A two-helix minibinder against a four-helix bundle protein

The surface that the binder covers is formed mainly by helices of the target, a four-helix bundle protein from Gemmatimonadota, together with a short connecting loop. It combines exposed hydrophobic side chains with polar and charged ones. The binder has 85 residues in two helices. All structures and outcomes here are computed, so each statement about binding is a prediction from a modelled interface and not a measurement.

Target sequence: MTQTGLPQVTTASDLEDRLVRFGAAICRCINRLPTTRLGLHITSQLLRSATSPAANYAEARAGESQRDFTHKLKLCLKELRETLVWLKLIQELHILRDEQFHKALKEADELVALFVCSVRTLEQRAATTLHKSGIKNQESRMSKHPHRAGSTSLNASP

Starting binder sequence: MSEEMKKLEKEYKELEEELKEAQKAIKEAYKKIKKQNKKIRKGEGDYEENAKKLRNLKLIFQILVIYAEFVFKDMKKVKKKMKKL

A model of the two together, with the target as the first chain:
Amino acid sequence: MTQTGLPQVTTASDLEDRLVRFGAAICRCINRLPTTRLGLHITSQLLRSATSPAANYAEARAGESQRDFTHKLKLCLKELRETLVWLKLIQELHILRDEQFHKALKEADELVALFVCSVRTLEQRAATTLHKSGIKNQESRMSKHPHRAGSTSLNASP
Amino acid sequence: MSEEMKKLEKEYKELEEELKEAQKAIKEAYKKIKKQNKKIRKGEGDYEENAKKLRNLKLIFQILVIYAEFVFKDMKKVKKKMKKL
């Protein structure tokens, strides 16, 4: 009954790790669903939708473009929204009601909010870029972002 | 200047603007993280809720940095194509 998903303040709070832990939490909930026709249906849907976000996020990080990255984040959001719907159905039907299930439901909701915020931020920047098309400003400092500590050390922010 | 070179220059210019906008978003996200850290240090509000918000702000920041890195990679690809022409 340990909270294996307990937040780590270090690099373990990586989003990929959080999505893996979420998938595991849902799988543990699935194991407690009844083996009725309904329970088997929900199991099949949740097994896919709750485990796919971690894989999609890993693929987003391995992609080749900002468009592919944004697309994969949207896929993560789509799967998380579906997962949330199935969890709400489980709740509405009173199939699971314990603390562990409620924590999983709350985490699903928080992950949806996180991805909504992230996708909207990226889309707002894209819209702003289109509006400001033709604005020449600073030259790009090519080495600034690939070498910056930001991609690996940002978890240690102030 | 060839039509292909003109197309590549336009693409590079658009990516430059996109990178600047991503950098701006990263700065704003970093400011939110600093503000949230300050709130936690002062003991304001509920610790657990504030710690959760800080974690989420850091994850959003991470996503923005990764996005900016992809924009930068695309700029390098375009520049490389321009050098071959």

The binder's first helix lies against target R125, T129 and K132, while its second runs from target E110 past L114, L15 and F69 to the loop around E64. Each candidate is made from the best design so far, called the baseline, and compared with it. All changes are in the binder.

The first candidate combines E16D, E17D, Q23N and F61M, and predicted binding is essentially unchanged. Of these positions, only 17 has steady contacts, with target T129 and K132. The shorter aspartate hardly reaches them and the binder shifts, suggesting that little depends on the glutamate's packing. The starting design remains the baseline.

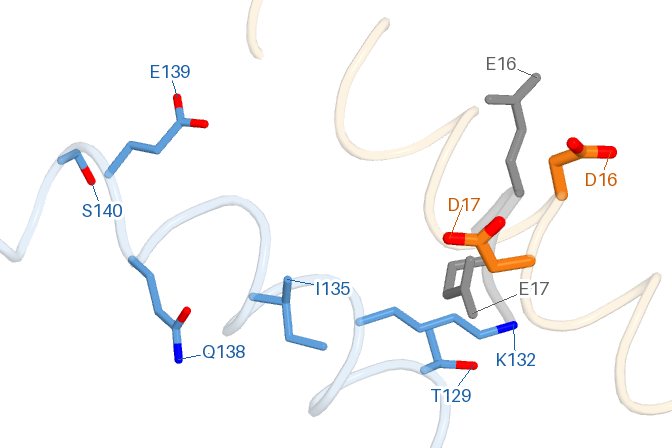
E17D and E16D near target T129 and K132, with old side chains gray, new ones orange and target residues blue. Here and below, any dashes link polar atoms that lie close in one sampled model; the text follows the consensus of the predictions, so the two can differ.

With I63S, the modelled interface deteriorates sharply. The isoleucine, in the second helix, packs against target L15, F69 and S118, whereas the serine variant cannot be placed with confidence. A small polar side chain probably leaves this largely hydrophobic pocket unfilled, and the change is discarded.

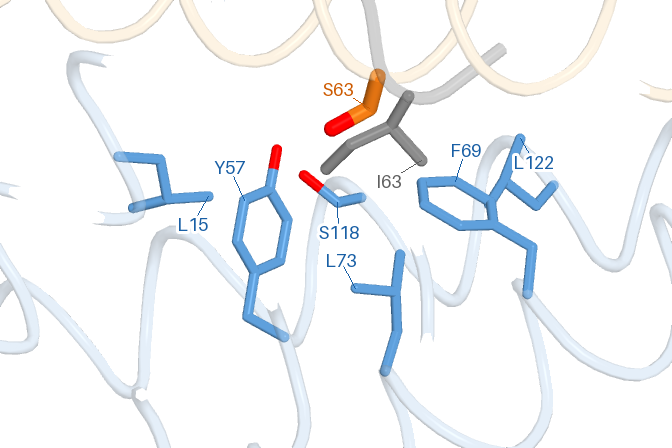
I63S among target L15, F69 and S118.

Q23H, F61M, F70N and K76I together leave predicted binding about level and are not kept. Only position 70 is in steady contact. Its phenylalanine spreads over target R61, the G63 to Q66 stretch and F69, while asparagine, in a shifted pose, retains just S65 and Q66. The contacts do not explain why this loss costs so little.

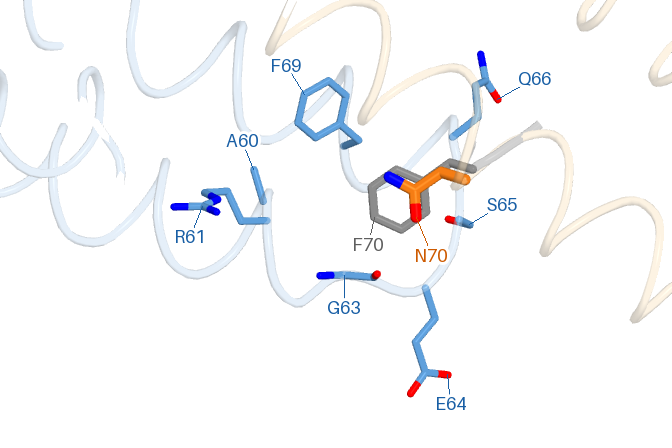
F70N beside target R61, G63 to Q66 and F69.

Y30N makes no appreciable difference to the modelled interface. The first-helix tyrosine rests on the target's terminal P158, and asparagine has no steady partner. As the binder shifts, its L59 gains contact with target R18. The proline contact appears dispensable, and the baseline stands.

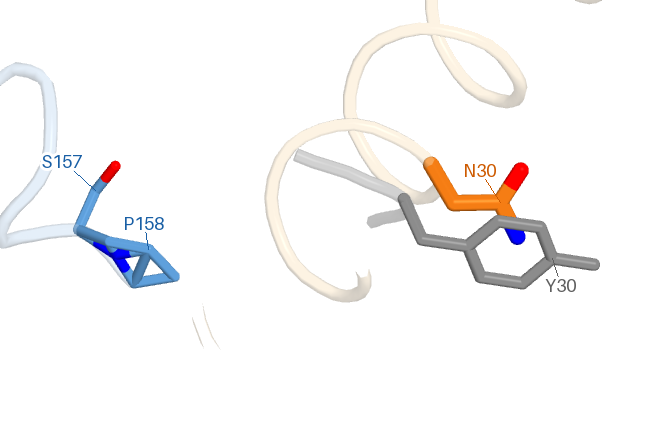
Y30N near target S157 and P158.

For E17Y with I63Y, predicted binding is much weaker, and the pair is dropped. No reliable pose remains to show what becomes of the contacts with target T129 and K132 or the pocket at L15 and F69. Tyrosine may be too bulky or polar for that pocket, consistent with the sensitivity of position 63 to serine, though E17Y could contribute.

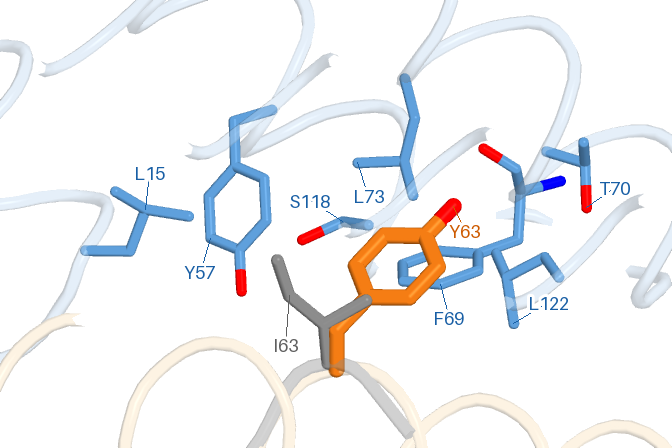
I63Y, laid onto the earlier design's pose, among target L15, F69 and S118.

The next candidate carries E14V and K73M, and the modelled interface improves. Binder E14 only grazes target T129 and S133, and valine does likewise while also brushing I135. Position 73 has no steady contact in either form. The pose shifts and binder K24 is no longer close to the similarly charged target R125, but these small differences offer no clear explanation. Both changes enter the baseline.

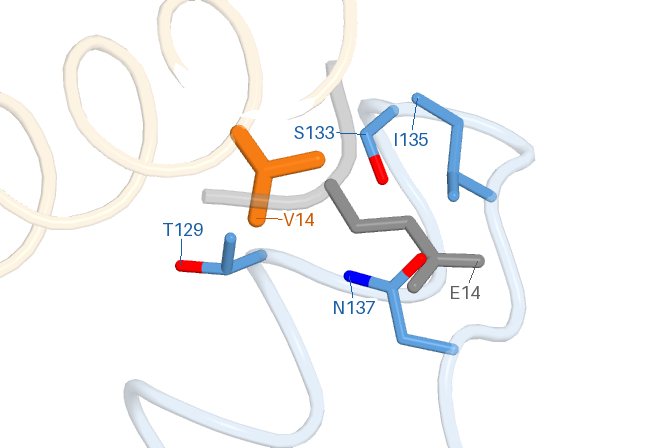
E14V near target T129, S133 and I135.

E21I with E69Q makes predicted binding far weaker. In the first helix, E21 forms salt bridges with target R125 and K132. Isoleucine still packs against R125 and T128, and adds T129, but cannot pair with either charge. Since binder position 69 has no steady contact, the lost salt bridges are the likelier cause. Neither change is kept.

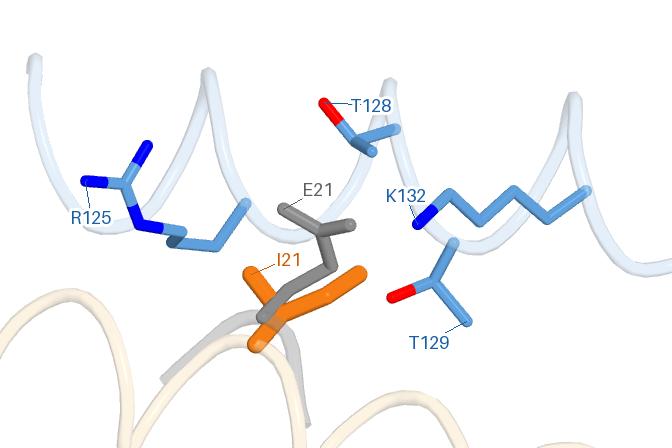
E21I facing target R125, T128, T129 and K132.

Under E17D, A25M, L64N and E69Q, the modelled interface deteriorates severely, leaving no trustworthy pose. In the baseline, binder E17 meets target T129 and K132, A25 lies against R125, and L64 against T121. Methionine might crowd the arginine, and asparagine gives up a hydrophobic contact, but their effects cannot be separated. The set is rejected.

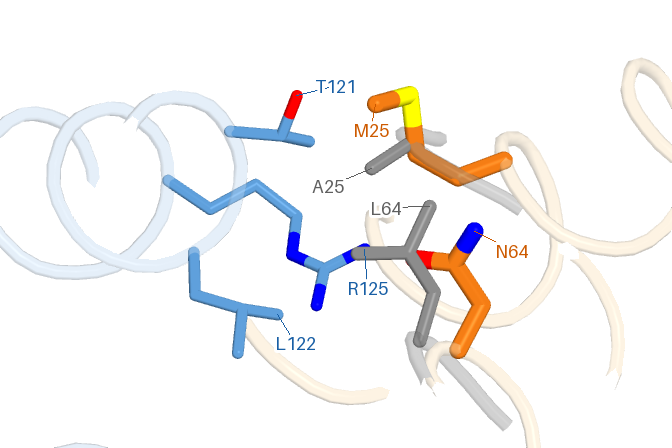
L64N and A25M beside target T121, L122 and R125.

With E18L alone, predicted binding is much stronger. The first-helix glutamate hydrogen-bonds to target Q66 and touches T129. Leucine packs against both, and binder Y67 now forms a hydrogen bond to Q66. A plausible reading is that leucine covers this uncharged patch without the cost of partly burying a carboxylate. This candidate becomes the baseline.

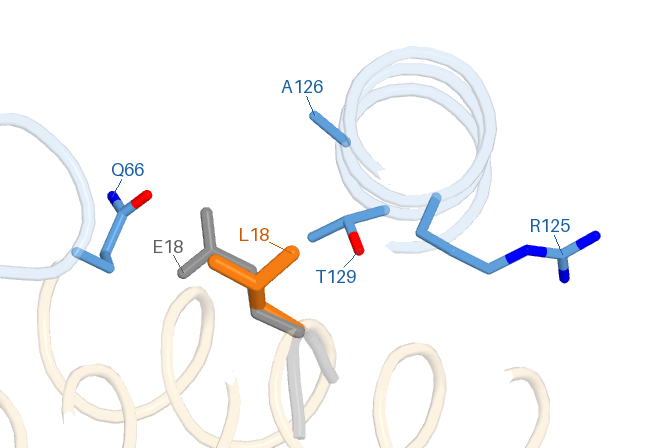
E18L between target Q66 and T129.

L64Q causes a large deterioration in the modelled interface. The second-helix leucine sits against target T121, which glutamine scarcely touches. The binder also shifts, and both its L18 packing and its Y67 hydrogen bond with target Q66 disappear. Leucine therefore seems to help seat the binder beyond its own contact, and it stays.

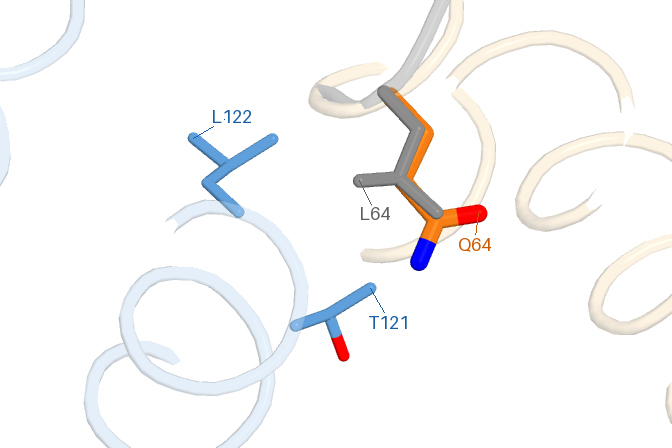
L64Q next to target T121 and L122.

Combining V14E, L18E, K38R and L59Q gives weaker predicted binding. The first two undo earlier changes, with E18 again hydrogen-bonding to target Q66 and binder Y67 losing that bond. Position 38 has no steady contact. Q59 keeps the leucine's packing on target L15 and L114 and adds hydrogen bonds to R18 and the S13 backbone, but in the shifted pose binder K52 loses its salt bridge with target E110. The reversal at 18 may account for much of the decline, and the baseline is retained.

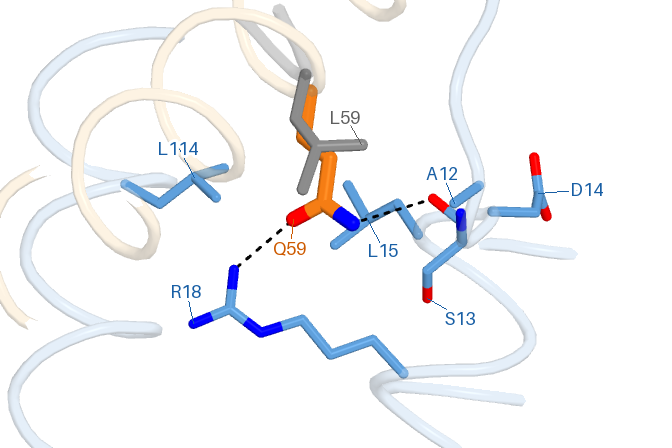
L59Q among target S13, L15, R18 and L114.

The modelled interface holds steady with Q62V and Y67F. Valine packs against target T11 and A12, which glutamine only skims. Phenylalanine keeps the tyrosine's packing on target Q66, F69 and L122 but lacks its hydrogen bond. Either the hydroxyl matters little or the two changes offset each other. Neither is carried forward.

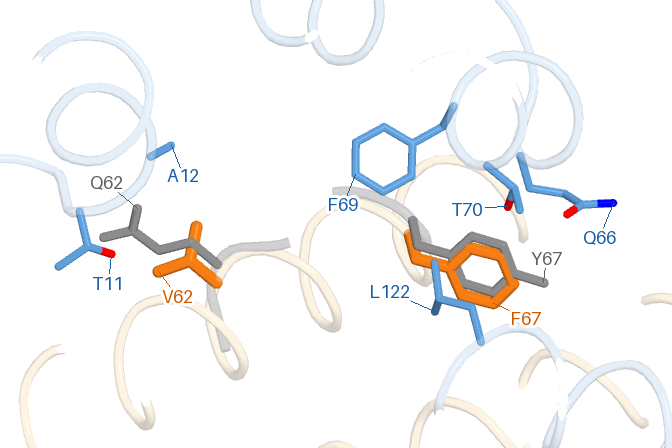
Y67F and Q62V with target Q66, F69, L122, T11 and A12.

Predicted binding weakens with E21Q and L59K, which are also set aside. Q21 hydrogen-bonds to target R125 but gives up the salt bridges to R125 and K132. K59 reaches the target's S13 backbone and keeps L114, yet loses L15. The result agrees with a preference for negative charge at 21, although the lysine may share responsibility.

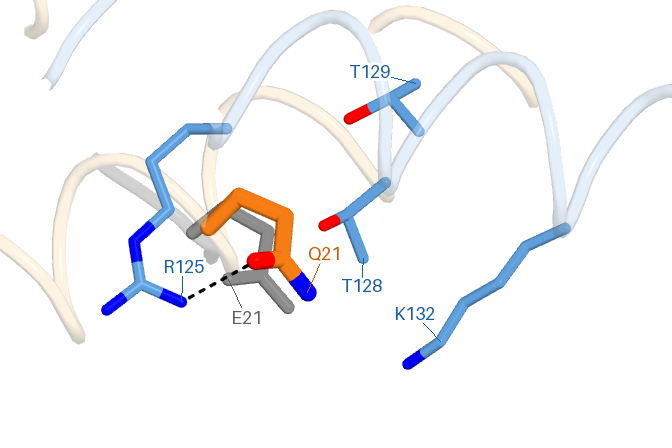
E21Q facing target R125, T128 and K132.

V14A, A25K, Y67F and F70L together make the modelled interface deteriorate markedly, with no dependable pose. They alter the binder's light contact near target T129, its packing against R125, and the aromatic rings covering Q66 and F69. Y67F and a smaller residue at 70 were each tolerated in other combinations, so suspicion falls on a lysine placed against positively charged R125, though nothing isolates it. The baseline is unchanged.

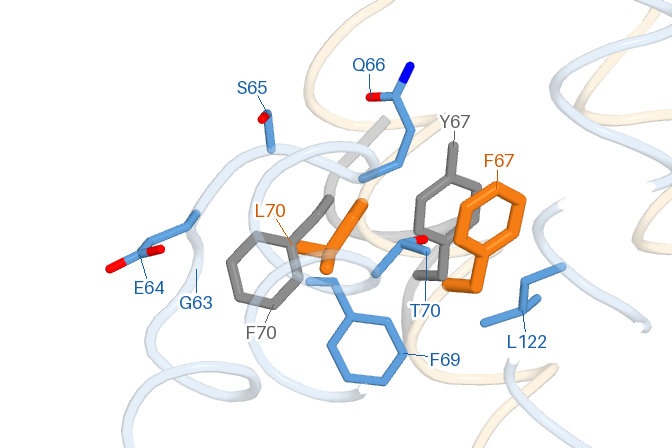
F70L and Y67F beside target G63 to Q66, F69 and L122.

With E17I, I26Y, A51V and K52R, predicted binding is stronger. Isoleucine at 17 gives up a salt bridge with target K132 but packs against T129, K132 and now S133. Y26 reaches target L6, where the isoleucine had no steady contact. V51 has no steady partner, and R52 preserves the lysine's salt bridge to target E110. Added packing along the first helix is a reasonable explanation, though no single change can be credited. All four are kept.

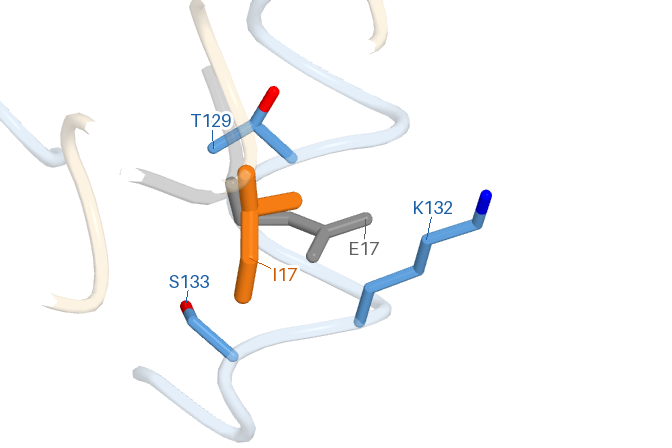
E17I against target T129, K132 and S133.

This candidate is the best design overall. It carries E14V, E17I, E18L, I26Y, A51V, K52R and K73M, has a confidently modelled interface, and is predicted to bind far more strongly than the starting design.

Final binder sequence: MSEEMKKLEKEYKVLEILLKEAQKAYKEAYKKIKKQNKKIRKGEGDYEENVRKLRNLKLIFQILVIYAEFVFMDMKKVKKKMKKL

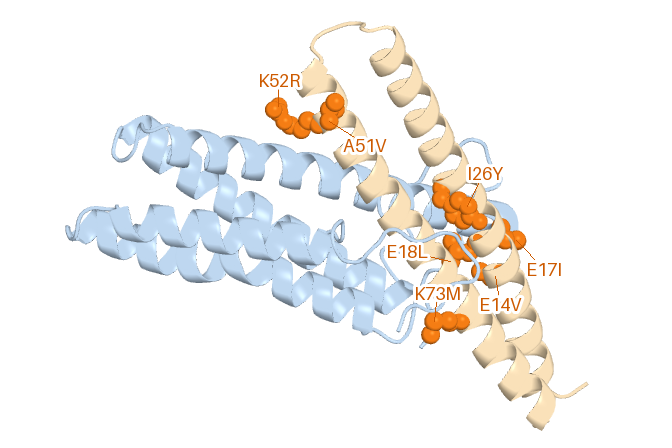
The final complex, with the target pale blue, the binder pale orange and side chains that differ from the start as orange spheres.

The predictions favor a binder with a hydrophobic centre: isoleucine at 63 in the pocket of target L15, F69 and S118, leucine at 64 against T121, and leucine at 18 near Q66 and T129. Each of these preferences rests on a single-change comparison. Evidence from combined changes supports glutamate at 21 to pair with target R125 and K132, a small residue at 25, leucine at 59, and hydrophobic or aromatic side chains at 14, 17 and 26. The best design also retains a positive charge at 52 facing target E110 and an aromatic ring at 67 over F69, while binder positions 30 and 70 appear more tolerant. The predictions argue against serine at 63, glutamine at 64 and a return to glutamate at 18 and, less certainly, against tyrosine at 63, a neutral residue at 21 and long side chains at 25.